# Substitutions in a minibinder against Sen15

The target was a tRNA-splicing endonuclease subunit Sen15 domain-containing protein from Phaffomycetaceae.

Target sequence: MSALHQVKQNLLFYSLWTDVKEVPLKEETVLSGIPKNHLLGDDEEEGNQGGVPAPIKPEFVLPIMLGEQLTPSRLSTVFEQLHSPKRLVAGVVNDDGTVVYYIVHNGIAKPKKN

Starting minibinder: NPSVPLELDGVKFRISIYLEGSELLDEETYEKLEKKLKRAAKLVKEDGPYITDFFEVFKEILEEEQ

Predicted structure:
Amino acid sequence: MSALHQVKQNLLFYSLWTDVKEVPLKEETVLSGIPKNHLLGDDEEEGNQGGVPAPIKPEFVLPIMLGEQLTPSRLSTVFEQLHSPKRLVAGVVNDDGTVVYYIVHNGIAKPKKN
Amino acid sequence: NPSVPLELDGVKFRISIYLEGSELLDEETYEKLEKKLKRAAKLVKEDGPYITDFFEVFKEILEEEQ
Repeated sequence: MSALHQVKQNLLFYSLWTDVKEVPLKEETVLSGIPKNHLLGDDEEEGNQGGVPAPIKPEFVLPIMLGEQLTPSRLSTVFEQLHSPKRLVAGVVNDDGTVVYYIVHNGIAKPKKN
Repeated sequence: NPSVPLELDGVKFRISIYLEGSELLDEETYEKLEKKLKRAAKLVKEDGPYITDFFEVFKEILEEEQ
């Protein structure tokens, strides 16, 4: 079973994301979906403007098999094809089929806090 | 979220621990995870250019306490 399918199943049935879709890119396919809860990050409080919680935004998920050779150039190309979002979720599939998630931010600067 | 900057082959990015909702890590756990992320990032810079090496190294570092 491919990393794409394992991550898609994990998002749907364990992480309980909604609206999970395959997003074909030039040389690979990634996922998009709506997380169950807001993803925590340095400036994730933007969703509380005016005291009203904002809807949870769609996120992209890059499925990765642990042990494959993901180059920095390939990662940059993925970001470019997705129109340079500020971040994406990396879904890393272990040997036993478990999926571990990370947030990968485009660029090394932390978002400003104010 | 504990995070670490990573620059490989001139490409800059930052990797954060995936957390959802409003659960906060206590300060001790936050600092321990951040140090482990930094250790993994340092080791990957010394050994190779693959981002997946970071994930493998970080997994190994987490398993050392098990």

All structures and binding changes described here were predicted by computation, not observed in experiments.

## 1. F13W

Predicted affinity was essentially unchanged by F13W, so the starting design remained the template. On the binder's second strand, F13 lay against target L75 and V104. The larger tryptophan also reached target P72 and F79, but binder Y18 lost its hold on target W17, possibly offsetting the gain.

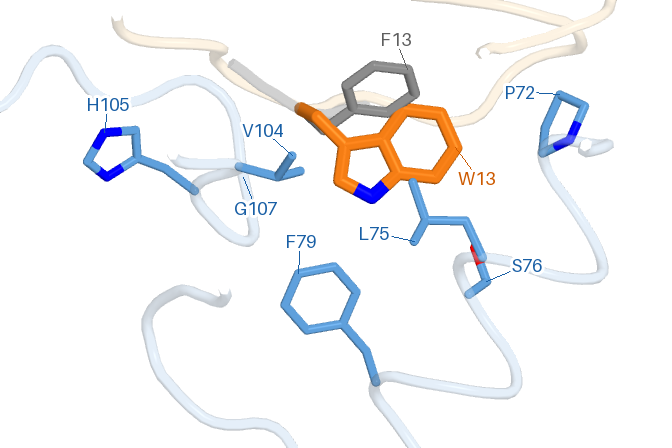
F13W, with the old side chain gray, the new one orange and target residues, including P72, L75, F79 and V104, blue. Each close-up shows one of several predicted models, with close polar atoms joined by dashes; the text counts only contacts that most of the models share.

## 2. V11K/I51V

Computed binding went up with V11K/I51V, and this mutant became the template. On the second strand, lysine kept valine's contact with target P72 and extended to S76. In the second helix, V51 preserved isoleucine's backbone hydrogen bond to target L70 and its packing against L70, P72 and L75. Binder F13 additionally reached target P72 and F79, suggesting a closer fit, though neither substitution could be credited alone.

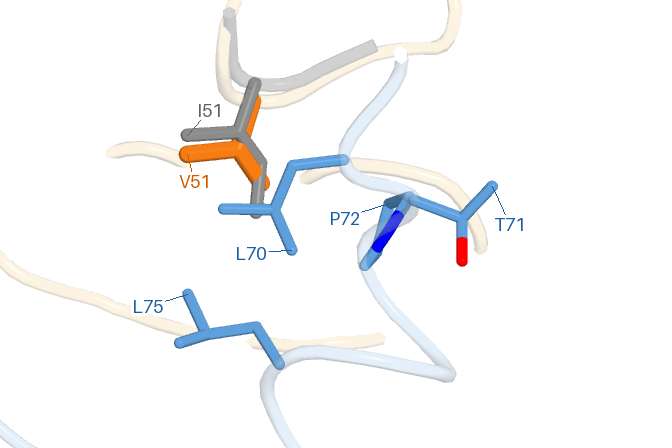
I51V beside target L70, T71, P72 and L75.

## 3. L8V/F13R

Predicted affinity fell sharply for L8V/F13R, which was discarded. Binder L8, on the first strand, had touched target P72, while F13 had covered P72, L75, F79 and V104. The mutant could not be placed on the target with confidence. Putting a charge into that hydrophobic patch was the likely cause, although shortening L8 may have contributed.

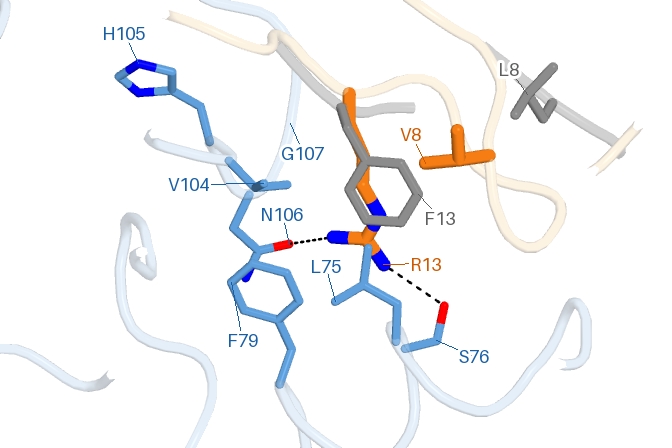
F13R from the L8V/F13R mutant, with target L75, S76, F79 and V104.

## 4. K11T/V51L

The calculation disfavored K11T/V51L, and the template stayed. Threonine touched target P72 but no longer reached S76. L51 held on to target L70 while losing P72 and L75. Isoleucine and valine had both made those contacts, so branching close to the backbone may suit this site, but the two substitutions were not separated.

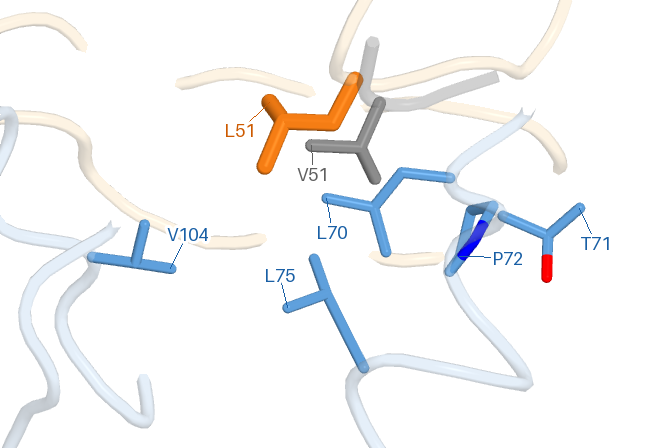
V51L near target L70, P72, L75 and V104.

## 5. E20L/F58W

The modelled interaction got weaker with E20L/F58W, so neither substitution was kept. In the loop after the second strand, binder E20 had hydrogen-bonded to target N37 and rested against L39. Leucine, whose side chain cannot hydrogen-bond, made no lasting contact. In the second helix, W58 met only target Y102, as phenylalanine had, offering no visible compensation.

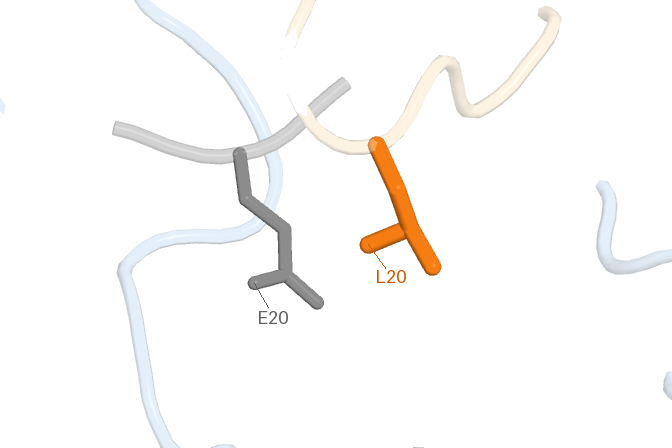
E20L, with the old binder superimposed on the new pose and no target residue near enough to draw.

## 6. I15Q

I15Q sent computed binding down steeply and was dropped. On the second strand, I15 had packed against target Y102 and V104, whereas glutamine retained only V104. A polar amide was probably costly on this hydrophobic surface, where it would shed water without finding good hydrogen-bond partners.

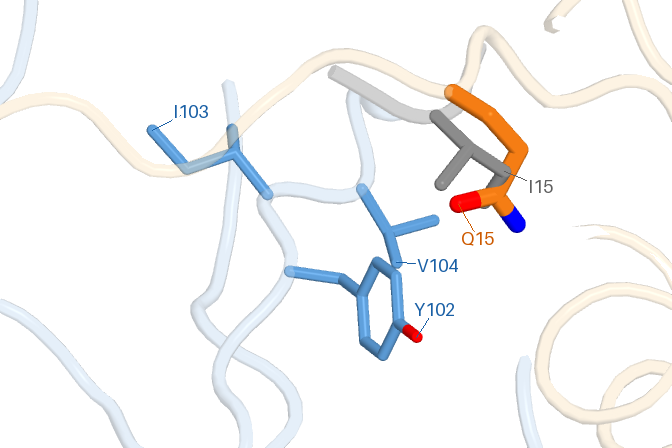
I15Q alongside target Y102, I103 and V104.

## 7. R14S

Predicted affinity held about level with R14S, leaving the template in place. Serine, like arginine, touched target H105 and formed a backbone hydrogen bond with it. Strand pairing relies on main-chain atoms, which probably explained why the long side chain was dispensable here.

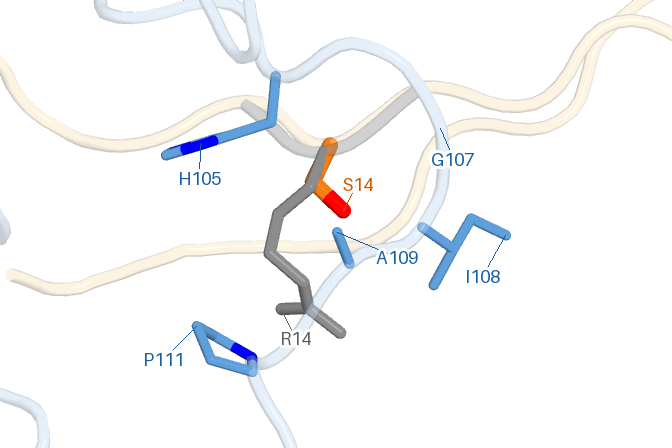
R14S with target H105, G107 and I108.

## 8. E56R

With E56R the modelled interaction got stronger, making this mutant the new template. In the second helix, glutamate had touched target L66 and hydrogen-bonded to the backbone of G67. Arginine kept only the L66 contact, so the contacts did not explain the gain. A positive charge may have been more welcome near the target's acidic E68, though no salt bridge appeared.

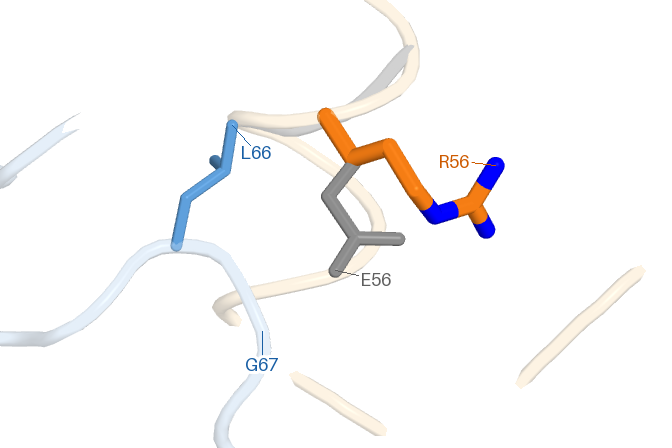
E56R next to target L66 and G67.

## 9. F13W

On the updated template, F13W lowered predicted affinity and was not adopted. Both rings contacted target P72, L75, F79 and V104, so tryptophan added no partner. Meanwhile, binder I15 lost target V104 and binder V51 lost target P72. The extra bulk may have displaced neighbors on a patch that phenylalanine now covered.

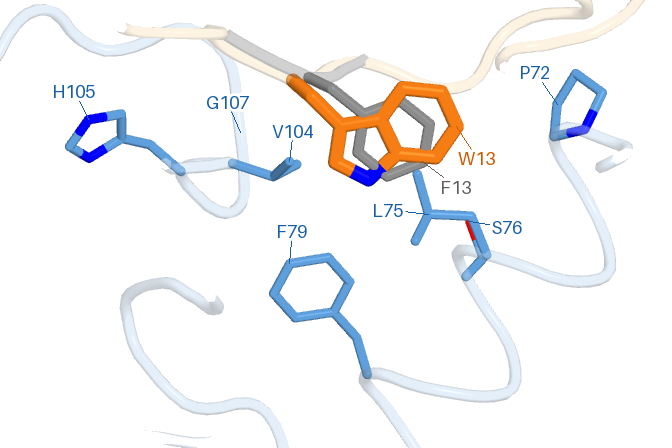
F13W among target P72, L75, F79 and V104.

## 10. L19F/R56K

Computed binding went down for L19F/R56K, and the template was retained. Binder L19, in the loop after the second strand, had packed against target L40 and shared a backbone hydrogen bond with it. Phenylalanine lost both, and binder Y18 slipped from target V89 and Y102. K56 stayed positive and touched target L66 and G67, making the loop disruption the likelier cause.

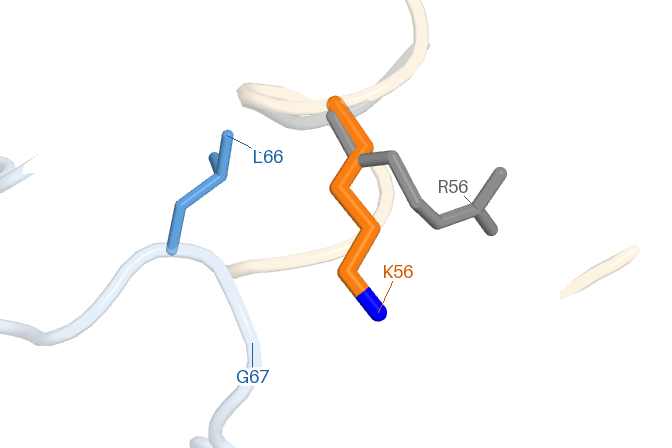
R56K beside target L66 and G67.

## 11. Y50S/F58Y

Y50S/F58Y was disfavored by the calculation and set aside. Just before the second helix, binder Y50 had spread across target Q69, L70 and T71. Serine exchanged that packing for a hydrogen bond to the L70 backbone. Binder Y58 kept phenylalanine's contact with target Y102, so suspicion fell mainly on position 50.

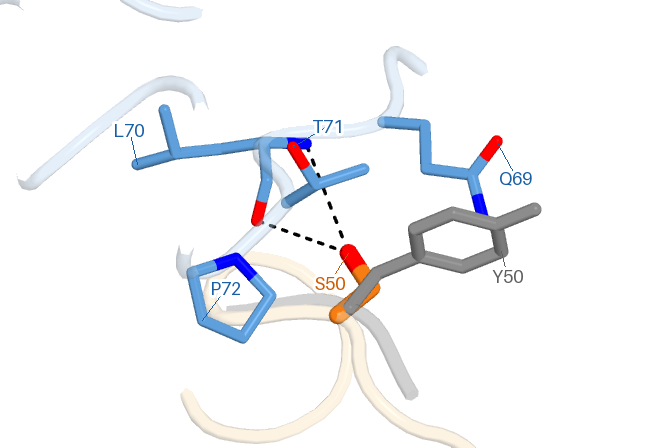
Y50S with target Q69, L70, T71 and P72.

## 12. Y50S

Predicted affinity also fell with Y50S alone, so tyrosine stayed. Serine hydrogen-bonded to target Q69 and the L70 backbone, but the ring's packing vanished, as did that of binder T52 against target L70. Exposed hydrogen bonds compete with water, and these apparently could not replace a broad aromatic contact.

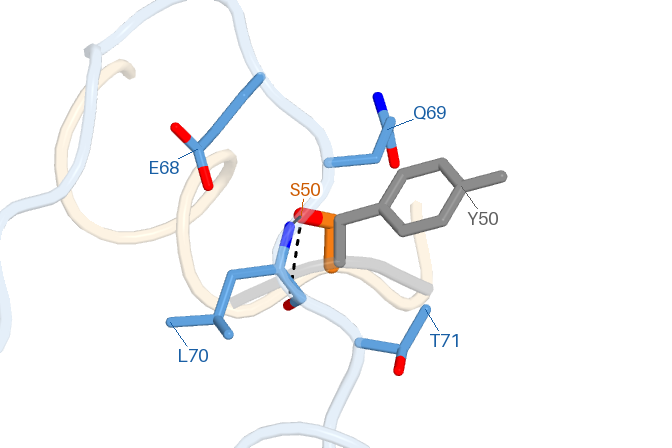
Y50S near target E68, Q69, L70 and T71.

## 13. P49V

P49V made little difference to computed binding and was not carried forward. Proline and valine alike only grazed target P72 from this binder loop. The position seemed too peripheral for the exchange to matter.

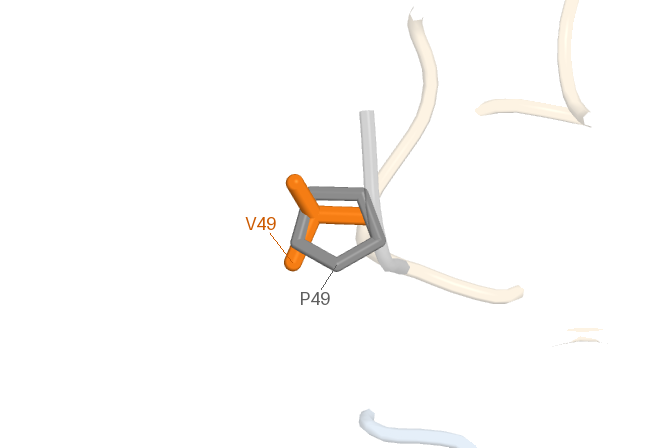
P49V, with no target residue close enough to be shown.

## 14. F13W/Y50S

The modelled interaction was weaker for F13W/Y50S, as for each substitution separately on this template, and the pair was dropped. W13 touched the same target residues as phenylalanine, while S50 traded the ring's packing for a hydrogen bond to target Q69. Binder L19 also lost its backbone bond to target L40.

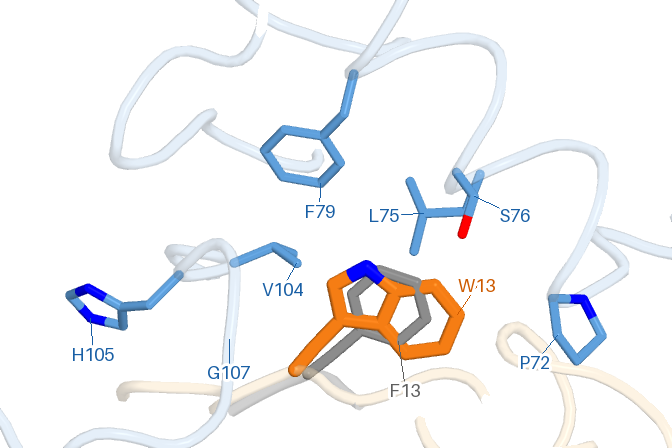
F13W from the F13W/Y50S mutant, with target P72, L75, F79 and V104.

## 15. F13W/G21E

Predicted affinity was lower with F13W/G21E, and the template stood. The binder's loop residue G21 had formed a backbone hydrogen bond with target H38, whereas glutamate merely brushed L40. W13 again added no partner, and binder I15 and V51 lost the same contacts as in mutant 9. Since F13W alone was unfavorable on this template, the role of G21E remained uncertain.

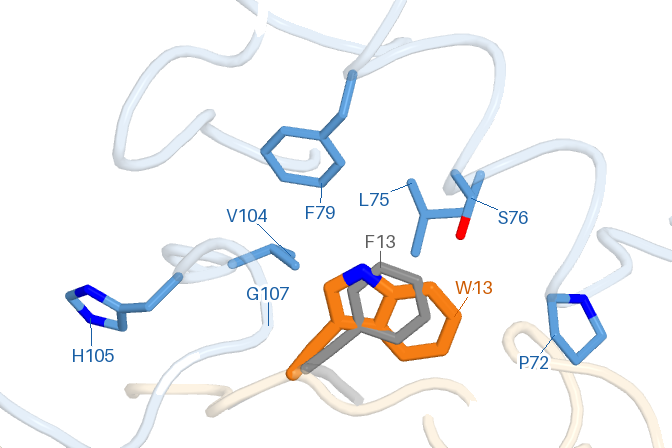
F13W from the F13W/G21E mutant, facing target P72, L75, F79 and V104.

## 16. N1S/F58Y

Predicted affinity rose with N1S/F58Y, which became the template. At the binder's N-terminus, asparagine had packed against target L40 and hydrogen-bonded to its backbone, but serine hardly touched it. Y58 still met target Y102. Elsewhere, binder P5 gained packing against target I108, and binder R14 gained hydrogen bonds to the backbones of target G107 and I108.

Better seating of the strands might have helped, but similar contacts had appeared in the disfavored mutants 11 and 14. Neither substitution was tested alone, so the source of the gain stayed unclear.

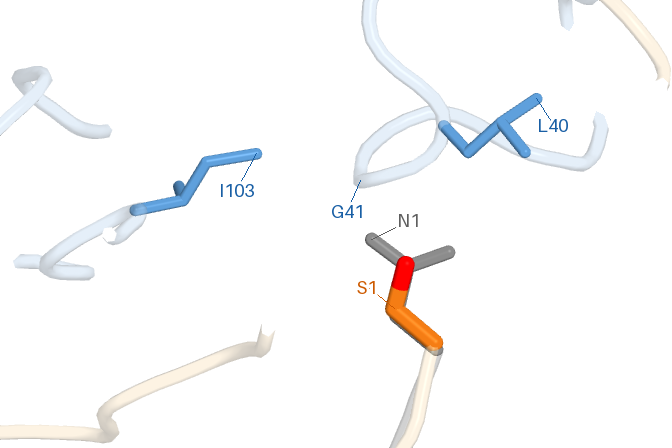
N1S near target L40, G41 and I103.

## 17. D9E

Computed binding barely moved with D9E, and aspartate was retained. In the turn between the binder's strands, D9 had only skimmed target P72, while the longer glutamate packed against it. Proline offers an acidic group no charged partner, so the contact was probably worth little.

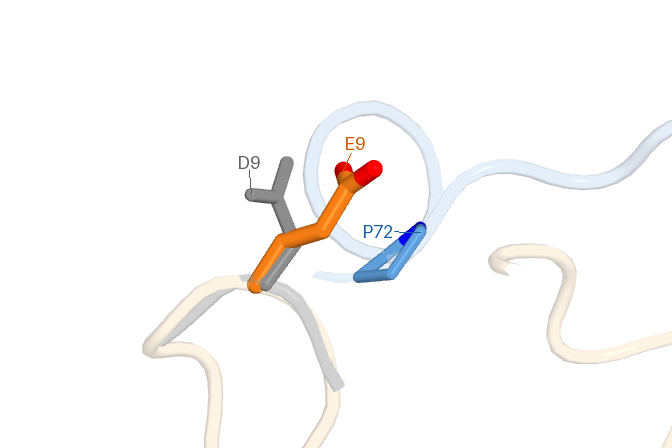
D9E beside target P72.

## 18. F13W/G21E

On the latest template, F13W/G21E left the modelled interaction about the same and was not kept. This time E21 preserved the backbone hydrogen bond to target H38 and also packed against it. W13 lacked phenylalanine's contact with target S76, and binder V51 again lost target P72. The intact H38 bond may explain the difference from mutant 15.

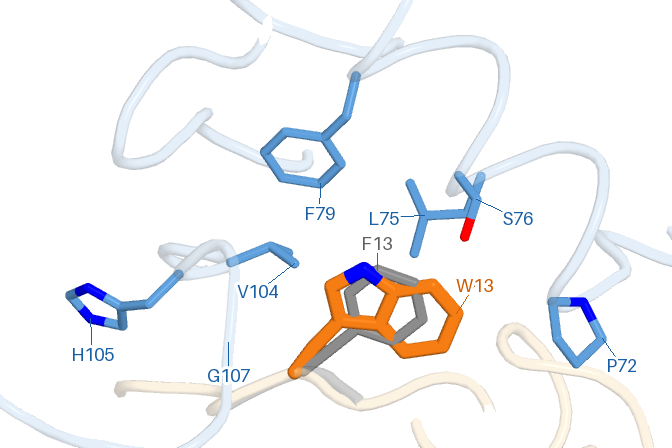
F13W from the F13W/G21E mutant, with target P72, L75, S76, F79 and V104.

## 19. D9E/I17L

The calculation was indifferent to D9E/I17L, so the template did not change. E9 again leaned on target P72. Just past the second strand, binder I17 had scarcely touched target I103, while leucine packed against Y102. That aromatic residue was already covered by binder I15, Y18, F55 and Y58, perhaps leaving little to gain.

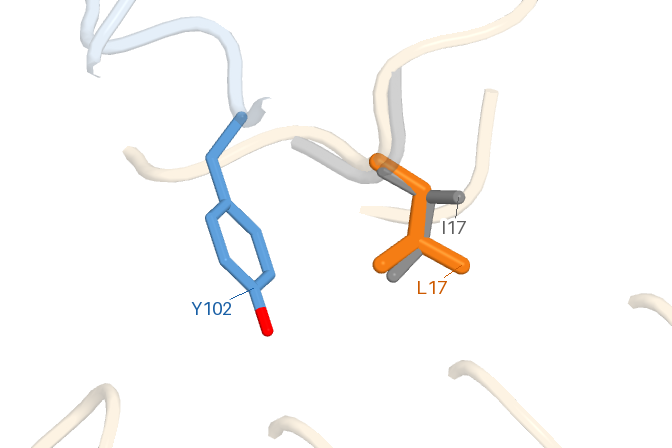
I17L next to target Y102.

## What this target wants from a binder

The best design was mutant 16, carrying N1S/V11K/I51V/E56R/F58Y. Its interface was modelled with confidence, and its predicted affinity was far higher than that of the starting design.

Final sequence: SPSVPLELDGKKFRISIYLEGSELLDEETYEKLEKKLKRAAKLVKEDGPYVTDFFRVYKEILEEEQ

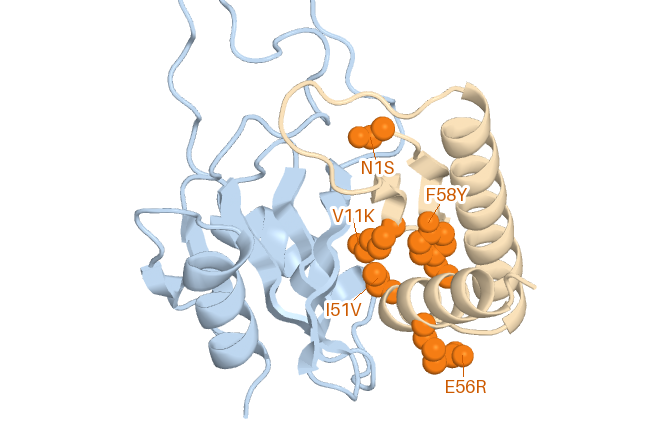
The final complex, with the target pale blue, the binder pale orange and side chains differing from the start as orange spheres.

The predictions favored a binder strand paired through K12, R14 and S16 with the backbone of target G107, H105 and I103, with hydrophobic side chains in between. Binder position 13 suited phenylalanine, against target P72, L75, F79 and V104, and position 15 suited isoleucine, against Y102 and V104. Position 14 tolerated a small side chain.

In the following binder loop, Y18 lay among target W17, L39, V89, Y101 and Y102, while L19, E20 and G21 held target residues 37 to 40. On the other flank, the calculation favored the aromatic Y50 across target Q69 to T71, and arginine over glutamate at binder position 56. Binder T52 and F55 supported this side but were never varied. K11 with compact V51, and S1 with aromatic Y58, were favored as pairs.

The predictions argued against polar or charged residues at binder positions 13 and 15, shrinking Y50, and substitutions that loosened the loop around L19 and E20. Tryptophan at position 13 was neutral at best, and added contacts at positions 9 and 17 brought no computed gain.